Client: The target is Doc, the death on curing toxin of Methylovulum miyakonense: MVNKIYLAQIYFTDLSAYKIRPILVIKELDNDCICLQLTSQYRDNRIKLTNDDLIDGILKTDSLIIVPKNFTLHKTVLKRYIGEIKREKAVDIYKNFCKEIGCNK

My starting nanobody is: QVQLQESGGGLVQPGGSLRLSCAASGSISSFLALGWYRQAPGKQREQVATIFRNGRLYYADSVKGRFTISRDNAKNTVYLQMNSLKPEDTAVYYCNAFLSYSRDLDDDSWGQGTQVTVSS

Predicted complex (target, then binder):
């Protein structure tokens, strides 16, 4: 699941509706995974992601990855596999994530 | 709105083969992804095989090397060749045509499903 992009169903707190969110899995746990959100909304400190960054699958449009904001999601809400990022892009994302949370080295 | 009709399901012995077909009522060339999902009794529906608009392929680990997805745009048809079938492949198989997504919902179409039963 790591370095793969899925569409996730994320329910509102009142459980009345859900939103579809493209997410990148950065760590697999037993029944959960740690994920980063993709967005189409530009801001300066977001990491660009395009179809050229994929080894597999397809993005509807150019996207940005939000760091260091992350989610722990149950695997069952990951409804559709849509792609996998290239090794070099994953390294770039992980370096930026670690920078933002204050990792040593 | 595209309508999807599956065919080719049935009863087969372990080790056997089946070919599923999914006929679409219109053009399938513009969809982001076309594929097959399956749902076994008591389990969640799972993505089995996908062919993306750019020609890339996805297979679930449980079917890699045994299943092959293909499409014929002239006939608006998607195929799933299933070889070396196992009892755990028993499920209802659904064709899916995925046009796009937004943050509110997926824009896709589903077939009615076709039963595949692998039993000795």
């Amino acid at each position: 699941m790591v370095n793969k992009i899925y569409l996730a169903q994320i329910y509102f707190t009142d459980l009345s509706a859900y939103k579809i969110r493209p997410i990148l899995v950065i760590k697999e746990l037993d029944n959960d995974c740690i994920c980063l959100q993709l967005t189409s909304q530009y801001r300066d400190n977001r990491i660009k992601l395009t179809n050229d960054d994929l080894i597999d699958g397809i993005l509807k449009t150019d996207s940005l990855i939000i760091v260091p904001k992350n989610f722990t999601l149950h695997k069952t809400v990951l409804k559709r596999y849509i792609g996998e990022i290239k090794r070099e892009k994953a390294v770039d994302i992980y370096k930026n994530f670690c920078k933002e949370i204050g990792c040593n080295k | 709105q595209v309508q999807l009709q599956e065919s080719g399901g049935g009863l087969v012995q372990p080790g056997g083969s089946l070919r599923l077909s999914c006929a679409a009522s219109g053009s399938i060339s513009s969809f982001l992804a076309l594929g097959w999902y399956r749902q076994a009794p008591g389990k969640q529906r799972e993505q089995v095989a996908t062919i993306f608009r750019n020609g890339r392929l996805y297979y679930a680990d449980s079917v890699k090397g045994r299943f092959t997805i293909s499409r014929d745009n002239a006939k608006n048809t998607v195929y799933l060749q299933m070889n070396s079938l196992k009892p755990e492949d028993t499920a209802v198989y659904y064709c899916n045509a995925f046009l796009s997504y937004s943050r509110d919902l997926d824009d896709d179409s589903w077939g009615q499903g076709t039963q595949v039963t692998v039993s000795s």

Where do they meet?

Consultant: Numbering sequentially along each chain, the binder's CDR2 covers the target loop around Gly57 and Ile58, along with the strand residues Tyr81 and Ile82. CDR3 reaches target Leu7, Ile20, Lys60 and Arg80, while CDR1 and the framework add contacts. All structures and outcomes here come from computation rather than laboratory measurement.

Client: What does R56M/R103W do to the binder?

Consultant: Predicted affinity falls sharply. Arg56 in CDR2 hydrogen-bonded to the backbone of target Leu54 and Gly57, and the backbone of Arg103 in CDR3 bonded to target Ile20 and Arg21. The variant cannot be placed reliably, so its contacts are unknown.

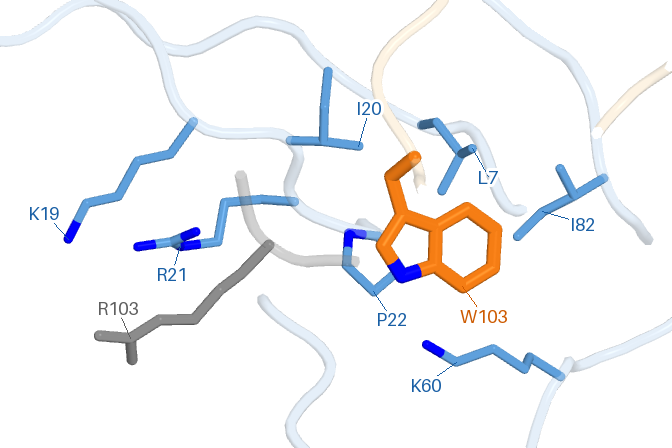
R103W is overlaid on the earlier pose near target Ile20 and Arg21, with the old side chain gray, the new one orange and target residues blue. In every panel, a dashed line is a polar contact in that particular model; a bond that most other predictions lack is treated as absent in the text.

Client: And F52M/Y58W, in CDR2?

Consultant: That is a large predicted loss. Phe52 lay against target Gly57, Ile58, Tyr81 and Ile82, and Tyr58 against target Tyr81. No dependable pose emerges; the original rings may fit this surface better.

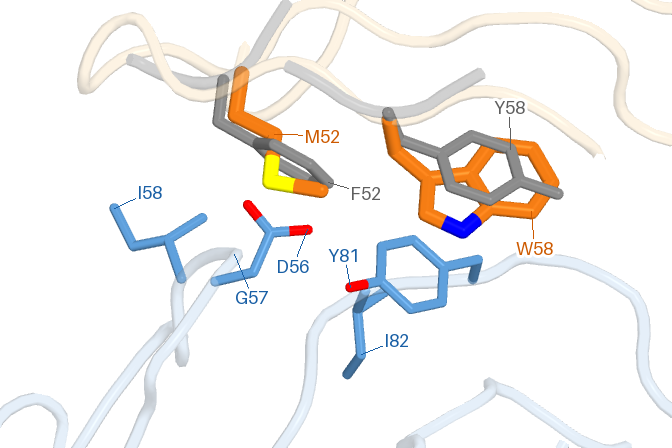
F52M/Y58W is shown with target Ile58, Tyr81 and Ile82.

Client: What about F98D/L105E, in CDR3?

Consultant: Predicted affinity rises, making this the best design so far. Phe98 rested on target Leu7 and Arg80, whereas Asp98 forms a salt bridge with that arginine. Leu105 grazed target Ile20, and Glu105 has no stable contact. Binder Tyr101 also trades its bonds to target Lys60 for one to the Ile58 backbone. Charge pairing plausibly helps, though neither mutation is tested alone.

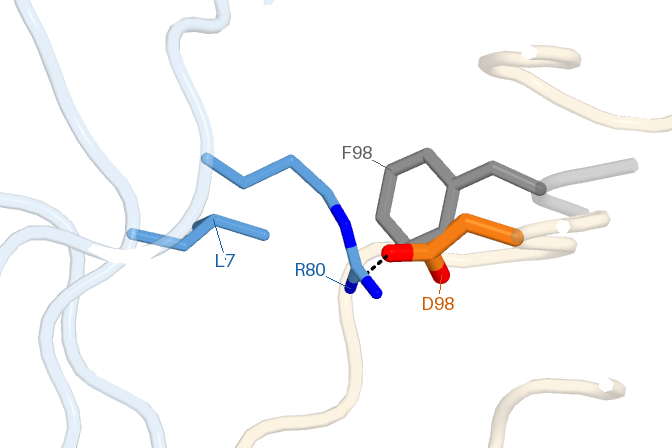
F98D is shown with target Leu7 and Arg80.

Client: Building on that, R56N/D98Y?

Consultant: It is predicted to be very damaging. There is no trustworthy pose, but tyrosine cannot keep Asp98's salt bridge to target Arg80, and asparagine may be too short to reach target Gly57 as Arg56 did.

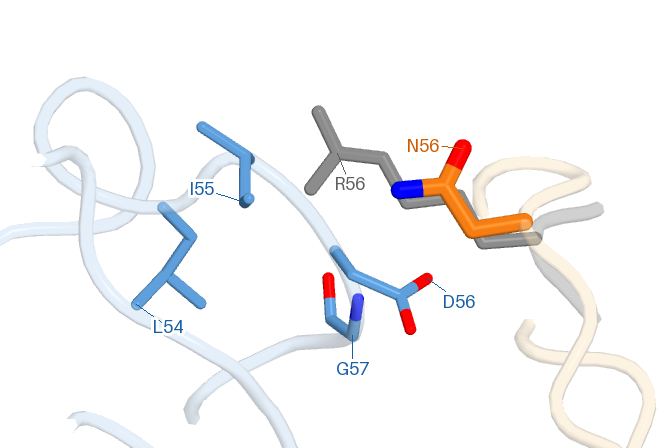
R56N is shown beside target Asp56 and Gly57.

Client: How does Y58L/D108N fare?

Consultant: Predicted affinity decreases greatly, and the binder's placement is uncertain. The mutations remove the ring that met target Tyr81 and a CDR3 charge that paired with target Arg80. Either could matter.

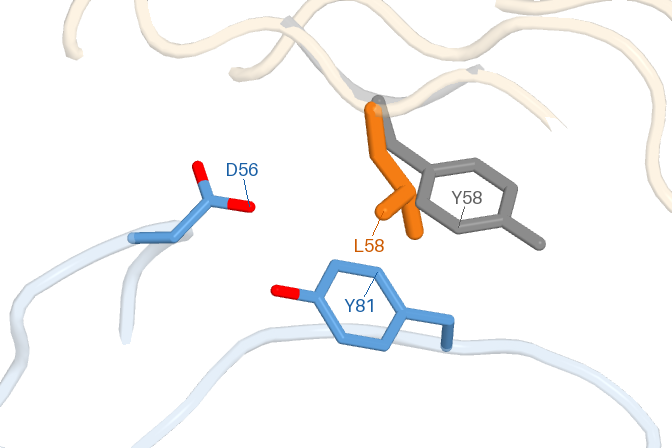
Y58L is overlaid on the earlier pose near target Asp56 and Tyr81.

Client: And S100D/D104N, in CDR3?

Consultant: This is a predicted gain, and both mutations carry forward. Ser100 already touched target Lys60; Asp100 keeps that contact and adds a salt bridge. Asp104 had no stable partner, while Asn104 brushes target Tyr18 and Ile20. The new charge pair is one possible explanation.

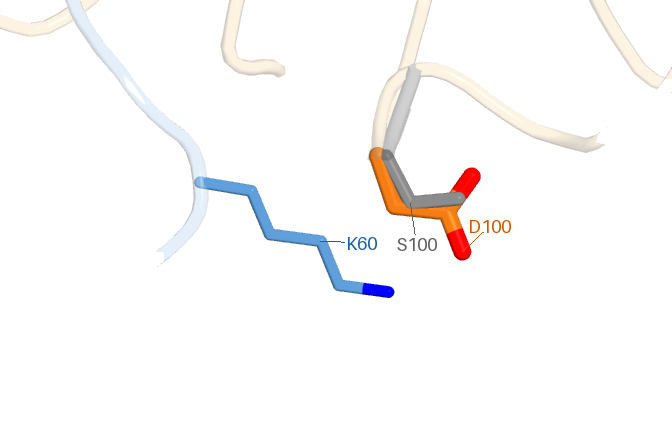
S100D is shown with target Lys60.

Client: What comes of L34V/D108S?

Consultant: Predicted affinity increases, so this becomes the best design so far. Position 34 in CDR1 makes no lasting target contact with either side chain. Ser108 gives up the salt bridge to target Arg80, which also loses hydrogen bonds from binder Tyr37 and Asn96. Binder Arg103 now lies against Arg80 and bonds to it through its own backbone, despite their like charges. Asp100 loses its salt bridge too. These contacts don't readily explain the gain.

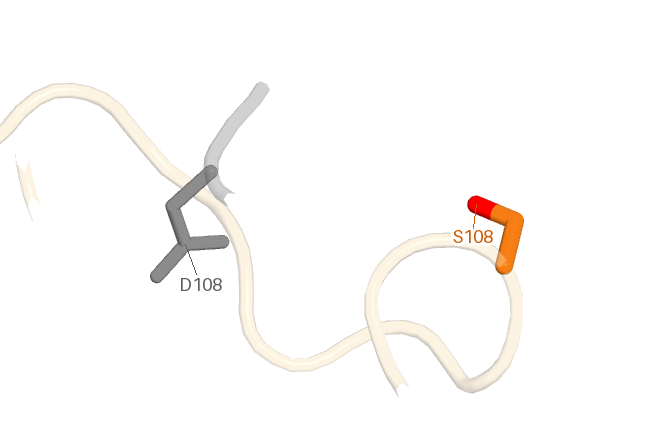
D108S is shown with the old binder overlaid on the new pose.

Client: From there, F52W/D106S?

Consultant: Predicted affinity falls steeply. Trp52 keeps Phe52's partners and adds target Asp56, but binder Tyr101 loses its packing against target Ile58 and Leu59. Ser106 in CDR3 drops Asp106's hydrogen bond to target Tyr18. Crowding by the bigger ring or the missing bond could be responsible.

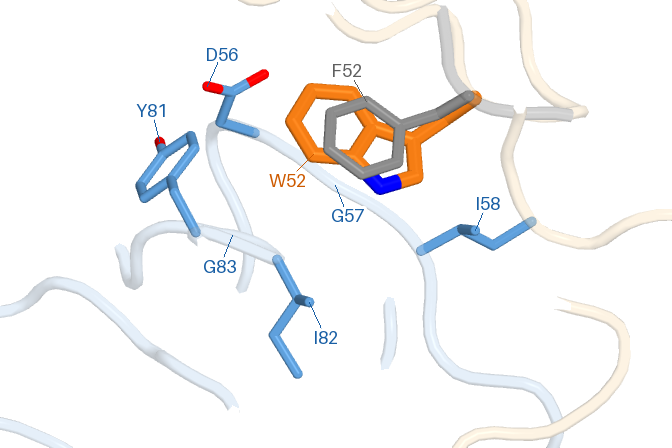
F52W is shown among target Asp56, Ile58, Tyr81 and Ile82.

Client: What about Y58M/R103D?

Consultant: The predicted loss is large, with no reliable arrangement to inspect. Methionine replaces the ring against target Tyr81. Aspartate might seem a natural partner for target Arg80, but it may sacrifice the packing of Arg103's long side chain.

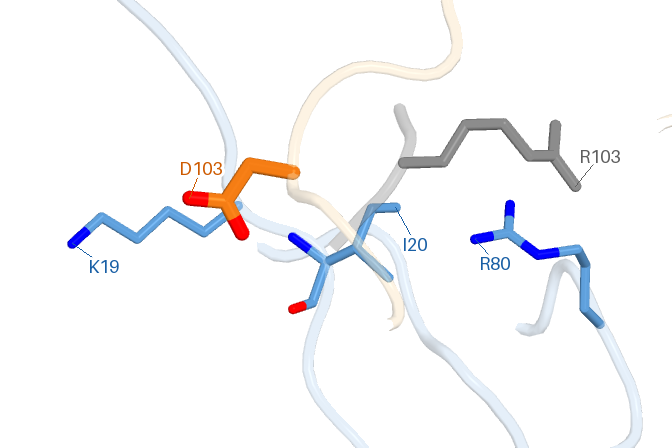
R103D is overlaid on the earlier pose near target Ile20 and Arg80.

Client: And Y58D/Y101R?

Consultant: This variant is predicted to be severely damaging. Tyr58 met target Tyr81, while Tyr101 covered target Leu7, Ile58, Leu59 and Ile82. The new pose is unresolved, but charged groups probably suit these largely nonpolar surfaces poorly.

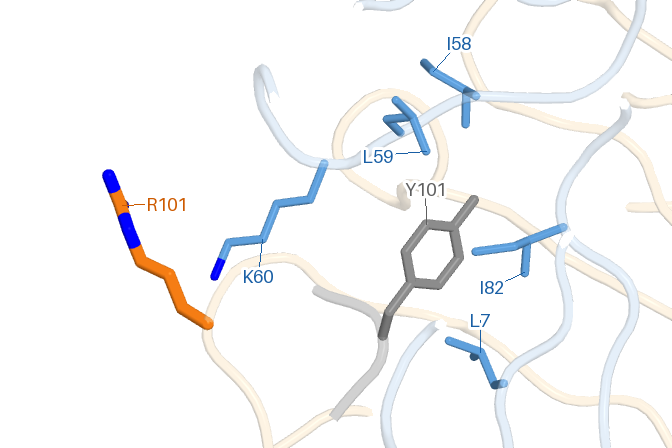
Y101R is overlaid on the earlier pose near target Leu7, Ile58 and Ile82.

Client: How about L32W/Y101V?

Consultant: Predicted affinity decreases markedly. In CDR1, Trp32 retains Leu32's contacts with target Ile58 and Lys60 and adds Ile82. Val101 keeps none of the tyrosine's contacts, and the binder shifts. Valine may be too small to cover the hydrophobic patch, or tryptophan may displace the binder.

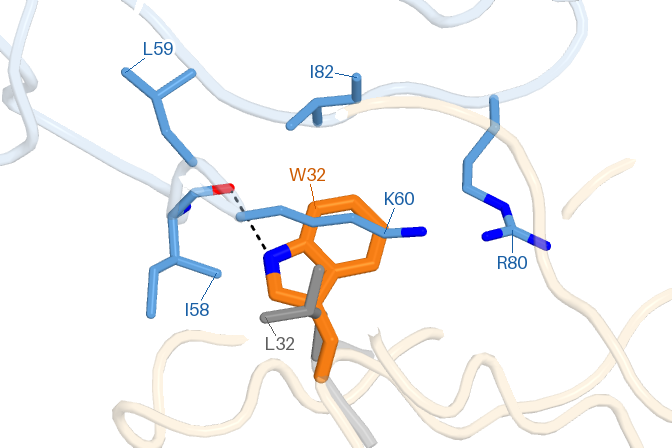
L32W is shown with target Ile58, Lys60 and Ile82.

Client: What does F52Y/D106E give?

Consultant: A large predicted loss, without a credible pose. Both changes are conservative, yet an added hydroxyl may fit badly by target Ile58 and Ile82, and a longer acid may miss the bond to target Tyr18.

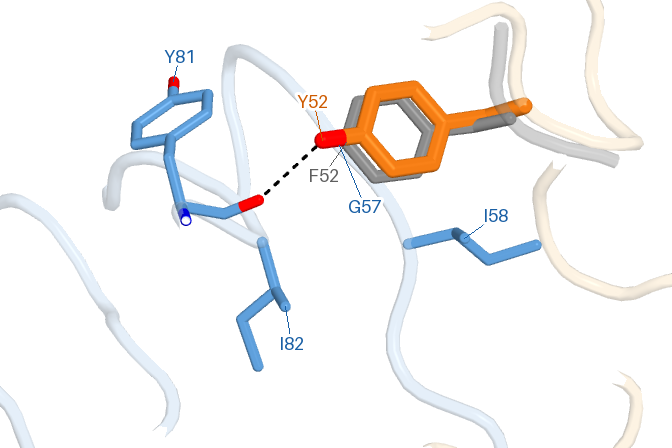
F52Y is shown with target Gly57, Ile58, Tyr81 and Ile82.

Client: And Y58F/D98R?

Consultant: Predicted affinity falls a long way, and the new contacts cannot be established. Arg98 replaces the acid paired with target Arg80, so repulsion is plausible. Losing Tyr58's hydroxyl near target Tyr81 may also contribute.

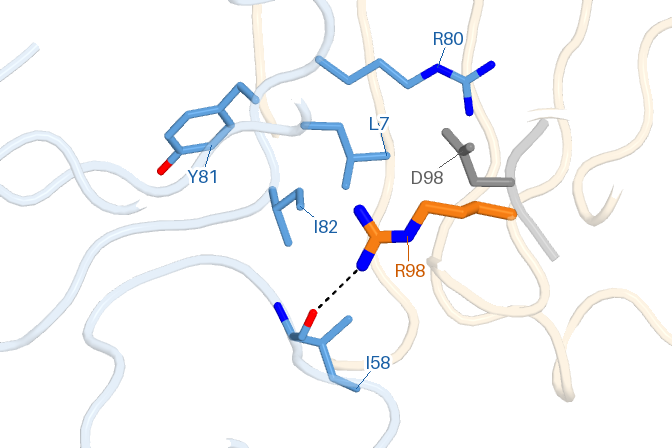
D98R is shown near target Leu7 and Arg80.

Client: What happens with L32E/R103D?

Consultant: It is predicted to be highly damaging. Glutamate puts charge where Leu32 met target Ile58 and Lys60, and aspartate shortens the side chain that lay along target Arg80. Lost packing is only a guess, since no clear pose results.

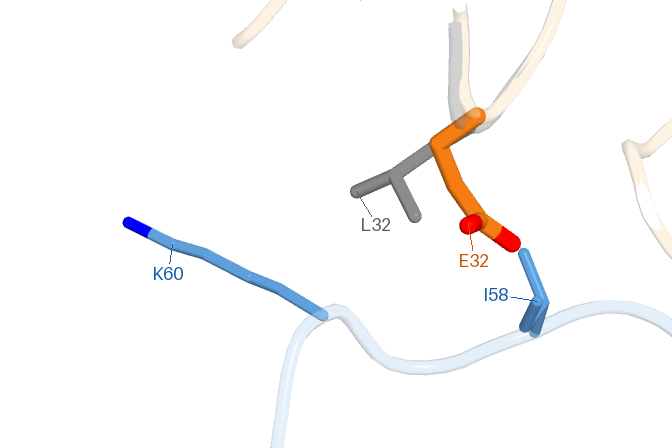
L32E is overlaid on the earlier pose beside target Ile58 and Lys60.

Client: And Y101F/R103H?

Consultant: Predicted affinity decreases substantially. Phe101 still touches target Leu7, Ile58 and Ile82, but loses Leu59 and the hydrogen bond to the Ile58 backbone. His103 leaves target Arg80 and only skims Ile20 and Arg21. The tyrosine hydroxyl may matter, although its effect cannot be separated from the arginine's.

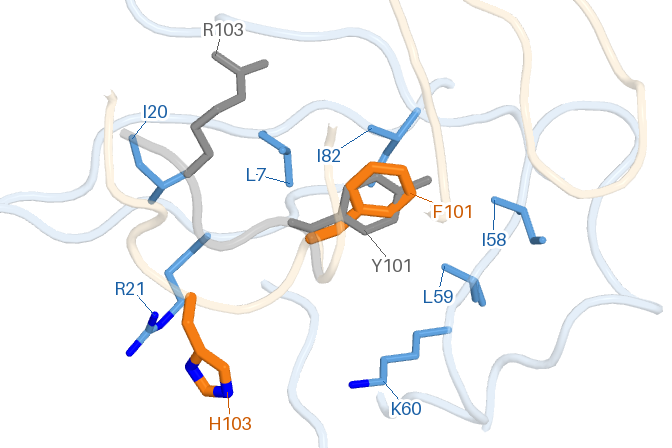
Y101F/R103H is shown with target Leu7, Ile20, Arg21 and Ile58.

Client: How does R56M/N104Y do?

Consultant: It brings a heavy predicted loss and no settled placement. Methionine lacks Arg56's side-chain donors for the target Gly57 backbone, and tyrosine adds bulk where Asn104 had come to rest against target Tyr18.

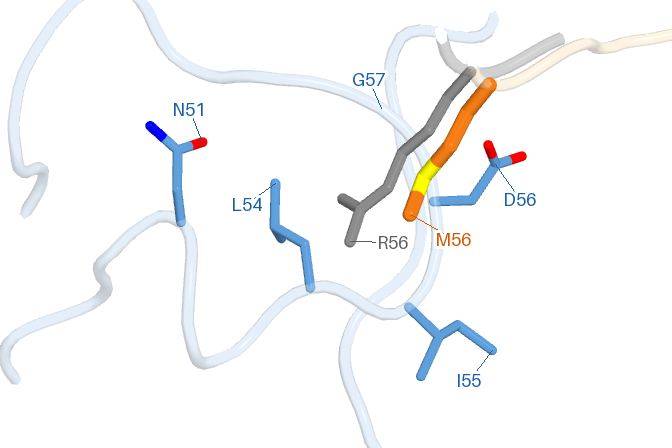
R56M is shown near target Leu54, Asp56 and Gly57.

Client: What about R56Y/E105W?

Consultant: Predicted affinity falls sharply. Tyr56 touches target Asp56 but loses Gly57. In the best design so far, Glu105 contacts target Tyr18 and Lys79 and forms a salt bridge with Arg80. Trp105 instead lies on target Leu7, Pro22, Lys60 and Ile82. The binder shifts, and its Tyr101 loses target Leu7 and the Ile58 bond, suggesting that the two rings compete for one patch.

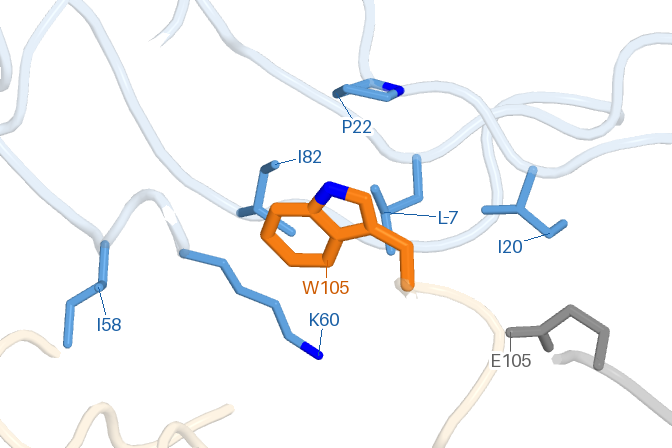
E105W is shown near target Leu7, Pro22, Lys60 and Ile82, with the old binder overlaid on the new pose.

Client: Which design is best overall?

Consultant: The one carrying L34V/F98D/S100D/D104N/L105E/D108S, a large predicted gain over the start with a confidently modelled interface: QVQLQESGGGLVQPGGSLRLSCAASGSISSFLAVGWYRQAPGKQREQVATIFRNGRLYYADSVKGRFTISRDNAKNTVYLQMNSLKPEDTAVYYCNADLDYSRNEDDSSWGQGTQVTVSS

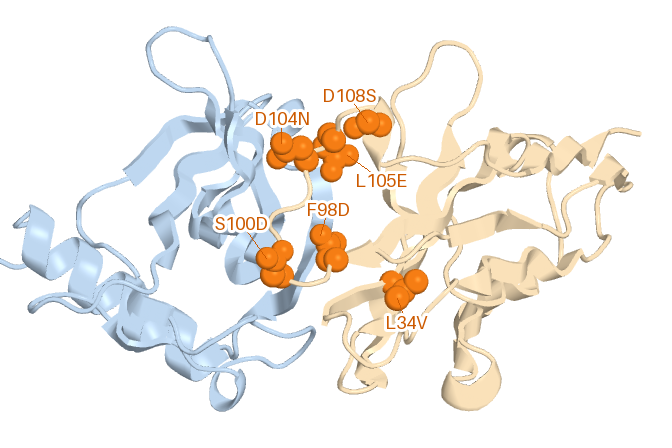
The final complex is shown with the target pale blue, the binder pale orange and the mutated side chains as orange spheres.

Client: So what does this target want from a binder?

Consultant: The predictions favor closely fitted nonpolar contacts: binder Leu32, Phe52 and Tyr101 around target Ile58, and binder Tyr58 against target Tyr81. They also favor hydrogen-bond donors for the target's Gly57 and Ile58 backbone, supplied by binder Asn54, Arg56 and Tyr101. In CDR3, they favor acids at 98 and 105 facing target Arg80 and at 100 near target Lys60, with Arg103 alongside Arg80 and Asp106 bonding to target Tyr18. The acid at binder position 108 appears dispensable, at least alongside Val34.

They disfavor charging or resizing the binder's hydrophobic contact residues, replacing its Arg56 or Arg103, and putting positive charge at 98 or a bulky ring at 105. Because the mutations come in pairs, each single-position preference remains an inference.